# Shaping a minibinder against CheW

The starting design is a 70-residue helical minibinder modelled against CheW, a chemotaxis protein from Alicyclobacillus. Structures and binding outcomes here are all computed predictions, so experiments could tell a different story.

Target: MSERQYILFSVADEQYGVPVEQVQSVERMLPIAHVPKTLPFIKGVVNLRGVVTPVLDLRERFGFPPAEADADTRIVVVQVERFLVGLIVDAVDDVVSIDASAVEPPPAMVGGVEAEYLHGVVRREDRVLILLNLTRVLSHAEERQLREAEKSVTG

Starting design: RRRRRRRFLQLLFVFFLFYGGEEARKMYRAFREEGFTEEDFDFDDDDDNDEGFKRVVRIMTYLAEKVLSQ

Structure prediction before any mutation:
Amino acid sequence: MSERQYILFSVADEQYGVPVEQVQSVERMLPIAHVPKTLPFIKGVVNLRGVVTPVLDLRERFGFPPAEADADTRIVVVQVERFLVGLIVDAVDDVVSIDASAVEPPPAMVGGVEAEYLHGVVRREDRVLILLNLTRVLSHAEERQLREAEKSVTG
Amino acid sequence: RRRRRRRFLQLLFVFFLFYGGEEARKMYRAFREEGFTEEDFDFDDDDDNDEGFKRVVRIMTYLAEKVLSQ
């Protein structure tokens, strides 16, 4: 099949999507425990049913002005390989099916996000839906370090 | 205990994500030198006062402050 389901969410005035199969859950804001000496977009960790789960603020990760959490703020918990990461977003909007043929190559930059972090864009109802590459959103260096740690523990 | 190992791997992932491989390795080494084990990060996720989670956060904070920016 050429269709794929995406969870749509908003950050600032832009709409983003990730494949449904990468999403473990969508949570209301949980108490975030801060850990010192992290980059600003790393907000800390939450207790996700016994799993210490890092949470990243996508507004800060993408360079948007910070905003206060409100009743619509959600944590989109994604699974990258075997690890959980929470993404703080302004709202979760919808779940949609998108034909792969509708995905266009991303421009050099859209919604304040460089093309390196994008899988593609989709034009819907006069809006641009920005499809994220979750692996690229978590910095390349951090991803590599994670893969090395995984090898040593599984050995 | 596959739950215990999975939660410990997740914690190692958090160290690498937050601080990078070099600093995360130093934190793991300090973790071992202080006598902590994988069991220290395997807590019941009961809803009440989050004592297990809070303890893990205190350990993470201690290790980060001990190792980073020195």

The binder's first helix lies across the target's strands, with Phe18 among the target's Thr38, Ile42, Gly44, Val45 and Pro54. Its third helix sets Phe53 against a neighbouring patch and runs past the target's Pro36 and Lys37.

Each mutant is built on the current lead, initially the starting design, and compared with it. Mutated residues always belong to the binder, and the residues they touch to the target.

## 1. F53N, A64G, L68V

Phe53 rests on Ala33, Val45, Val46, Asn47 and Val52, Ala64 on Pro36, and Leu68 on Lys37. What happens to binding with F53N, A64G and L68V?

Predicted binding gets much weaker, with no reliable placement on the target. Asparagine probably suits the largely nonpolar patch poorly, and glycine may also destabilize the helix.

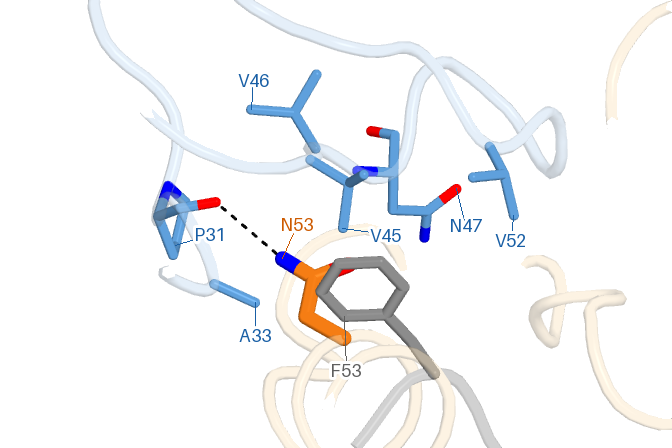
F53N near the target's Ala33, Val45 and Val52, with the old side chain gray, the new one orange and target residues blue. In every panel, a dashed line is a polar contact in that particular model; the text counts only contacts that most of the models share.

## 2. F16Y, L17N, F18L, L68F

Phe16 grazes Glu142 and Gln145, Leu17 meets Pro54, Phe18 fills its pocket, and Leu68 touches Lys37. Would F16Y, L17N, F18L and L68F tighten or loosen the grip?

Loosen it, the model predicts. Leu18 keeps Thr38 and Val45 but loses Ile42, Gly44 and Pro54, and the binder's Arg7 lets go of Gly50. New backbone hydrogen bonds to Leu39 and His140 apparently cannot make up for an emptier pocket.

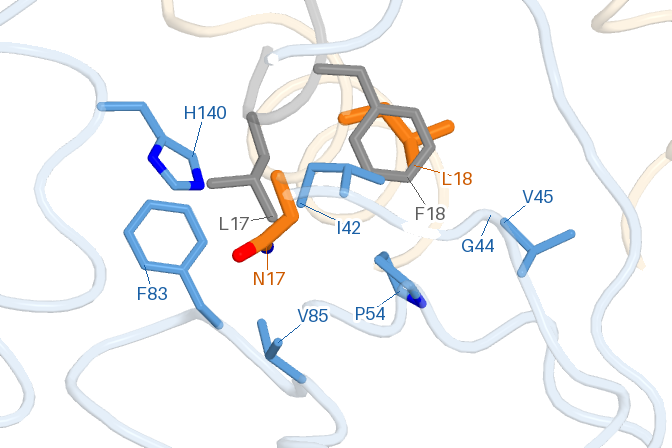
F18L and L17N near the target's Ile42, Val45, Pro54 and His140.

## 3. R5W, F18Y, F53Q

Arg5 has no lasting target contact, while Phe18 and Phe53 occupy their nonpolar sites. Do R5W, F18Y and F53Q bring a gain in affinity?

No, predicted affinity falls sharply, and the binding arrangement is uncertain. A hydroxyl and an amide may be costly to bury at these sites, though their effects cannot be separated.

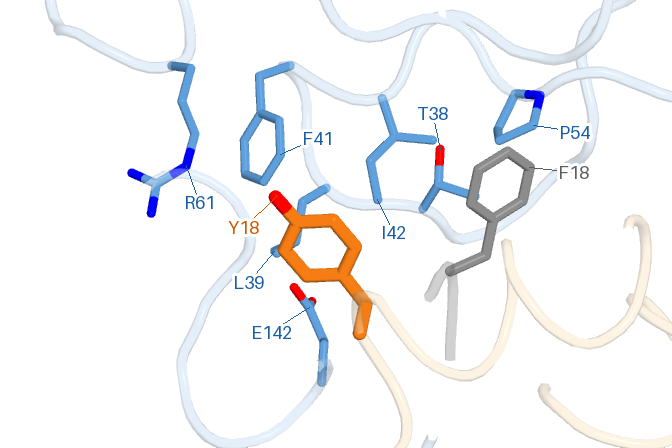
F18Y, overlaid on the earlier pose, near the target's Thr38, Ile42 and Pro54.

## 4. G21A, D50N, T61S

Gly21 brushes Gln145, Asp50 hydrogen-bonds to Asn47, and Thr61 leans on Pro36. Do G21A, D50N and T61S give the target a stronger partner?

Yes, a stronger one by prediction, and this mutant becomes the current lead. Asn50 and Ser61 preserve the old contacts, and the binder's Gln10 settles against Leu84. Ala21 has no steady target contact but may stabilize the second helix.

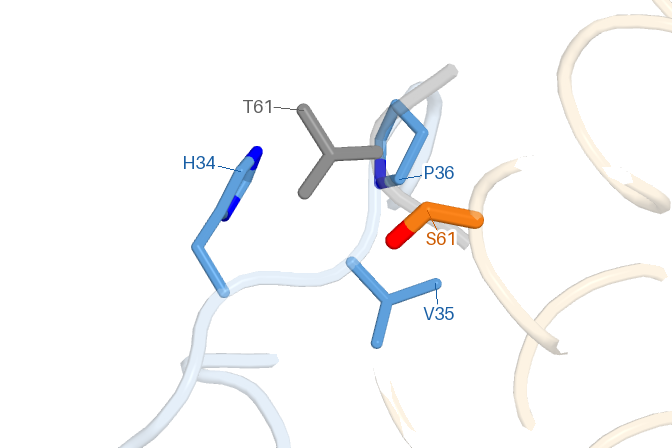
T61S beside the target's His34, Val35 and Pro36.

## 5. Y19F, E23K, F53L

Tyr19 hydrogen-bonds to Pro36's backbone and touches Lys37 and Thr38. Glu23 has no regular partner, and Phe53 covers its patch. If only better binders qualify, does the mutant with Y19F, E23K and F53L?

It doesn't; computed binding drops steeply. Leu53 reaches the same residues as the ring, though perhaps less snugly. Phe19 lacks the hydroxyl for its hydrogen bond, and the binder's Asn50 loses its bond to Asn47.

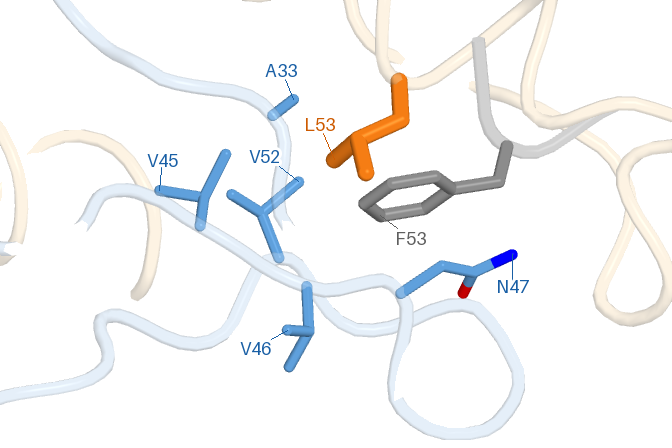
F53L among the target's Ala33, Val45, Val46, Asn47 and Val52.

## 6. L11A, F18N, G20K, D45V

Leu11 skims Val52, Phe18 sits in its pocket, Gly20 has no steady contact, and Asp45 meets Arg49. Does the mutant with L11A, F18N, G20K and D45V retain less affinity?

Yes, far less is predicted. Lys20 reaches Leu39, but Asn18 gives up Gly44, Val45 and Pro54. As with leucine, a smaller side chain seems to leave the pocket underfilled.

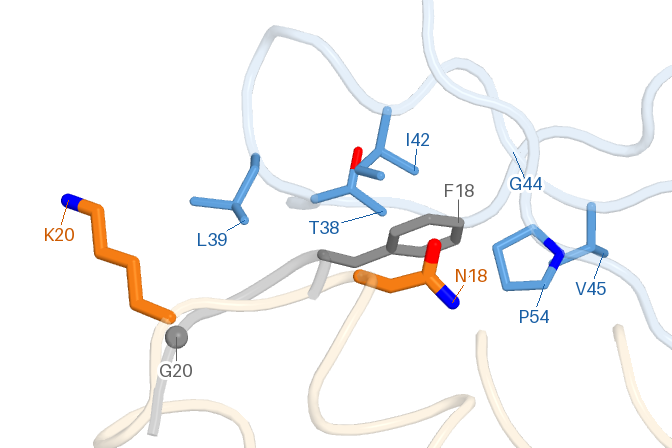
F18N and G20K near the target's Thr38, Leu39 and Ile42, with the old binder overlaid on the new pose.

## 7. Q10H, E22A, V57I

Gln10 hydrogen-bonds to the backbones of Val52 and Leu84, Glu22 has no stable contact, and Val57 touches Ala33. What happens to binding with Q10H, E22A and V57I?

It gets much weaker in the model. His10 keeps only the Val52 bond, suggesting that its rigid ring cannot bridge the strands as glutamine's amide does. Ile57 adds Val45, possibly crowding that spot.

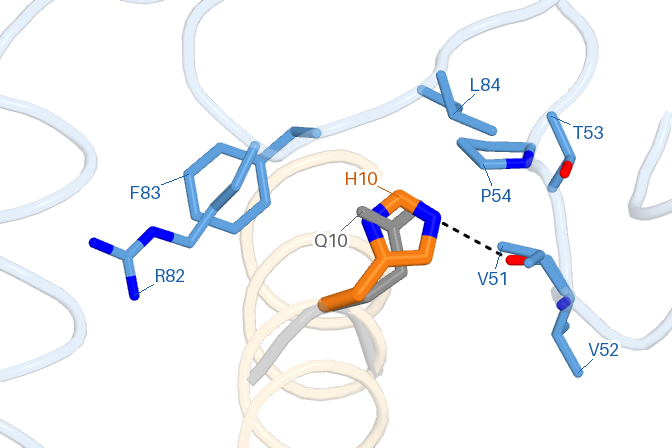
Q10H near the target's Val52, Phe83 and Leu84, with the old binder overlaid on the new pose.

## 8. F53S, A64V, S69D

Phe53 lies on its patch, Ala64 only grazes Pro36, and Ser69 has no lasting contact. Would F53S, A64V and S69D tighten or loosen the grip?

Loosen it greatly, by prediction, and no dependable pose emerges. Serine is probably too small and polar to replace the ring, echoing the mutants with asparagine and glutamine there.

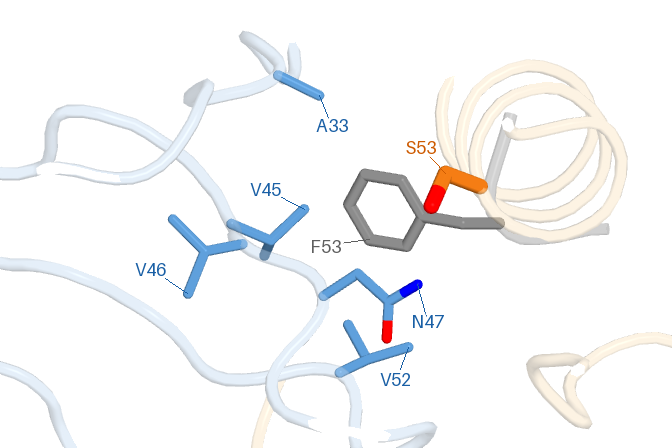
F53S, overlaid on the earlier pose, near the target's Ala33, Val45 and Val52.

## 9. R1S, F16E, F43V

Arg1 has no regular partner, Phe16 brushes Leu146, and Phe43 touches Asn47, Gly50 and Val52. Do R1S, F16E and F43V raise affinity?

Yes, predicted affinity improves, making this the current lead. Val43 keeps only Gly50, Ser1 and Glu16 make no steady contacts, and the binder's Glu65 gains a salt bridge to Lys37. That bridge also appears in weaker mutants, so the contacts leave the gain unexplained.

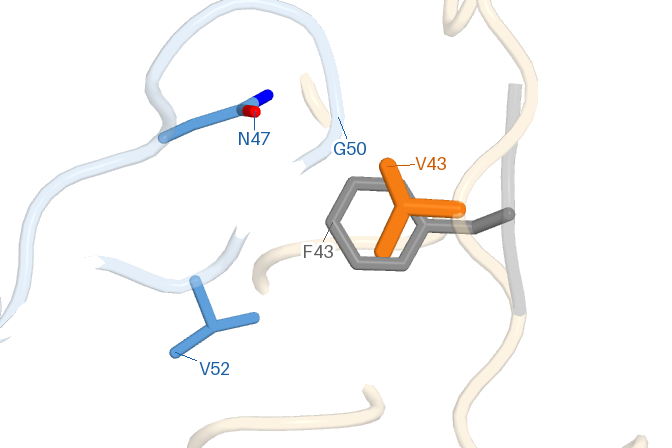
F43V near the target's Asn47, Gly50 and Val52.

## 10. L11V, D45E, E65L, S69N

Leu11, Asp45 and Ser69 lightly touch Val52, Arg49 and Lys37, respectively. Glu65 rests on Pro36 and pairs with Lys37. Do L11V, D45E, E65L and S69N make a stronger partner?

Yes, the model finds a stronger one, and all four mutations carry forward. Val11 now sits against Val52, and Leu65 against Pro36 and Lys37. Nonpolar contact with proline and lysine's carbon chain may be worth more than an exposed salt bridge.

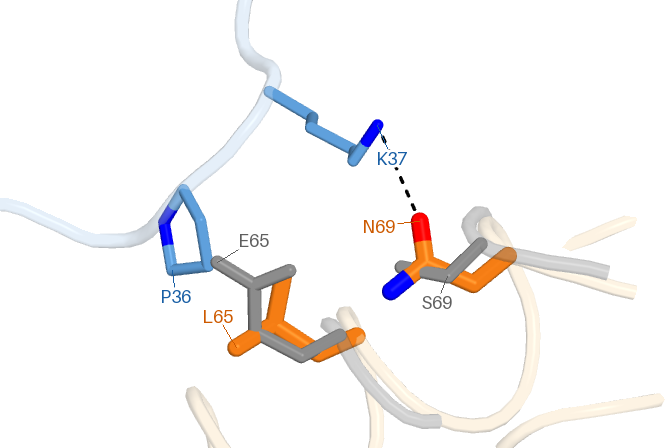
E65L and S69N beside the target's Pro36 and Lys37.

## 11. F13L, A21Y, V43S, A64Y

Phe13 lies on Phe83 and Val85, Ala21 has no stable contact, Val43 meets Gly50, and Ala64 skims Val35 and Pro36. Does the mutant with F13L, A21Y, V43S and A64Y qualify as a better binder?

It doesn't; predicted binding goes far down. Both tyrosines find contacts, but Leu13 loses Val85, and the binder's Leu17 loses Val85 and Leu138. The first helix appears less well seated.

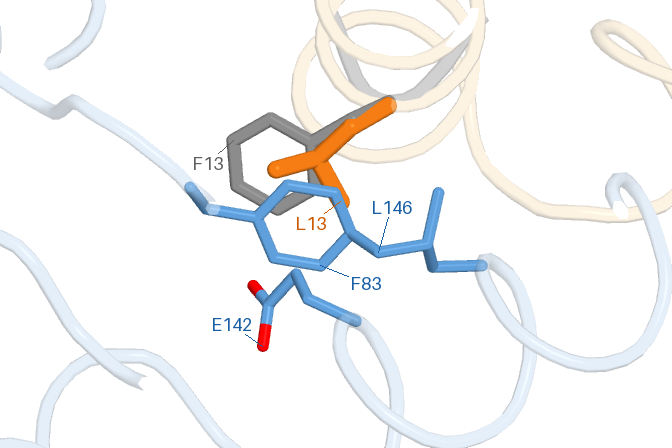
F13L near the target's Phe83 and Leu146, with the old binder overlaid on the new pose.

## 12. Q10R, F13Y, Y19S

Gln10 bridges Val52 and Leu84, Phe13 covers Phe83 and Val85, and Tyr19 bonds to Pro36. Does the mutant with Q10R, F13Y and Y19S retain less affinity?

Yes, much less is expected, and the model cannot place it convincingly. Arginine cannot both donate and accept hydrogen bonds as glutamine does, and serine is probably too short to reach Pro36.

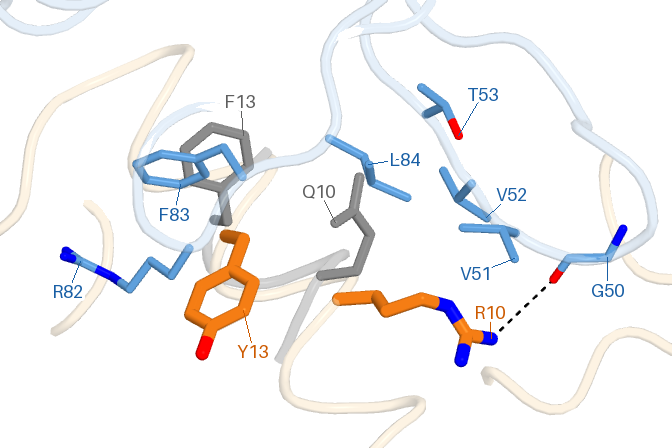
Q10R and F13Y near the target's Val52, Arg82, Phe83 and Leu84.

## 13. D47E, N50L, V57M, L65I

Asp47 grazes the target's Asn47, to which Asn50 hydrogen-bonds. Val57 touches Ala33, and Leu65 spans Pro36 and Lys37. What happens with D47E, N50L, V57M and L65I?

Modelled binding gets much weaker. Leu50 loses the hydrogen bond, and Ile65 loses Lys37. Met57 reaches Val45 while the binder's Phe53 slips off Val52, again suggesting crowding at position 57.

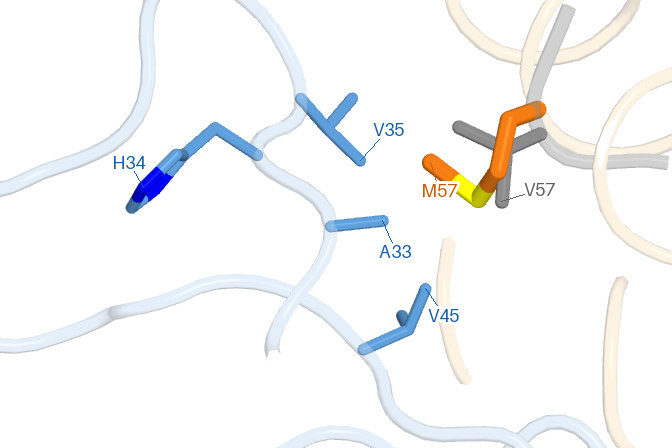
V57M near the target's Ala33, Val35 and Val45.

## 14. A21K, V43Q, F53M, M60W

Ala21 has no lasting contact, Val43 meets Gly50, Phe53 occupies its patch, and Met60 brushes Val35, Val45 and Val52. Would A21K, V43Q, F53M and M60W tighten or loosen the grip?

Loosen it, according to the prediction. Met53 keeps most of the patch but misses Val52, and the binder's Arg7 and Asn50 lose their hydrogen bonds. Trp60 presses on Val35 and Val45, which may partly compensate.

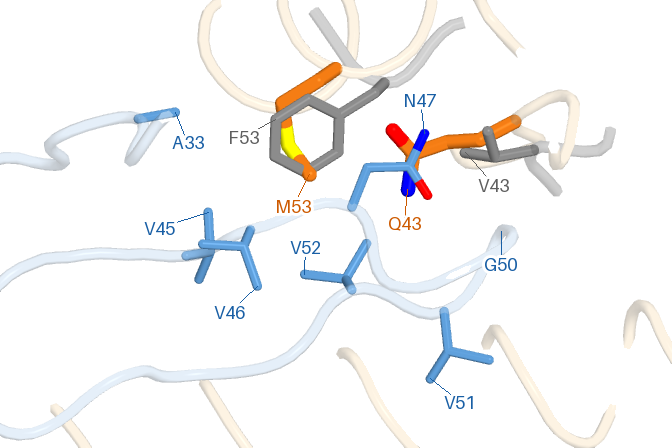
F53M and V43Q near the target's Val45, Asn47, Gly50 and Val52.

## 15. R2E, R7Q, R58A

Arg2 and Arg58 have no steady contacts, while Arg7 touches Gly50 and Val51 and bonds to Gly50's backbone. Do R2E, R7Q and R58A bring a gain in affinity?

No, predicted affinity is roughly unchanged, and the current lead stays. Gln7 bonds to the backbones of Gly50 and Val52, so hydrogen bonding probably matters more than charge here.

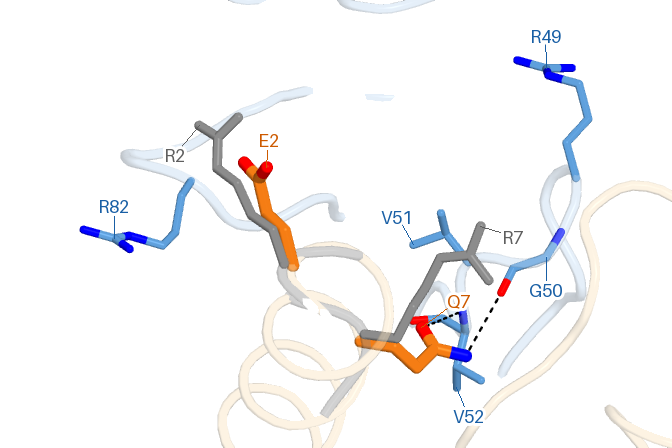
R7Q and R2E, shown with the target's Gly50, Val52 and Arg82.

## 16. G20Y, E45Y, S61I, L68W

Gly20 skims His140, Glu45 skims Arg49, Ser61 touches Pro36, and Leu68 touches Lys37. Do G20Y, E45Y, S61I and L68W give the target a stronger partner?

No, a far weaker one is predicted. Tyr20 reaches Leu39, but the binder's Leu65 loses Lys37. The added bulk may disturb the third helix, and replacing glycine may strain the turn after the first.

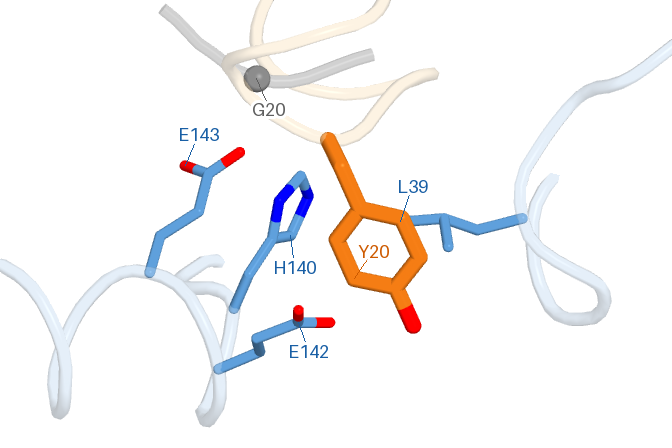
G20Y near the target's Leu39 and His140.

## What CheW wants from a binder

Mutant 10 is the best overall, combining the mutations from mutants 4, 9 and 10. It has a confidently modelled interface and is predicted to bind far better than the starting design.

Final design: SRRRRRRFLQVLFVFELFYGAEEARKMYRAFREEGFTEEDFDVDEDDDNNEGFKRVVRIMSYLALKVLNQ

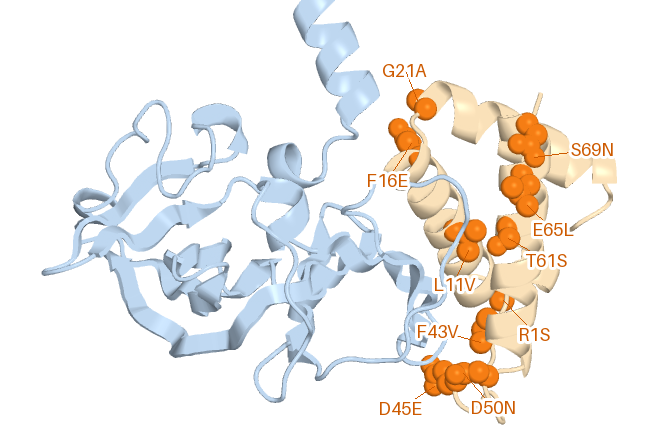
The final complex, with the target pale blue, the binder pale orange and side chains that differ from the start as orange spheres.

Because mutations always come in groups, each position's role is an inference. The predictions favor phenylalanine at binder positions 18 and 53, filling the nonpolar sites around the target's Pro54 and Val45, with Phe13 and Leu17 covering the target's Val85.

They also favor hydrogen bonds from the binder's Gln10, Tyr19 and either arginine or glutamine at 7 to the target's backbone, and from its Asn50 to the target's Asn47. Modest side chains suit the rest: valine at binder positions 11, 43 and 57, serine at 61, and leucine at 65 against the target's Pro36 and Lys37.

They disfavor smaller or polar replacements for the central rings, broken hydrogen bonds, and extra bulk along the third helix or in place of the binder's Gly20.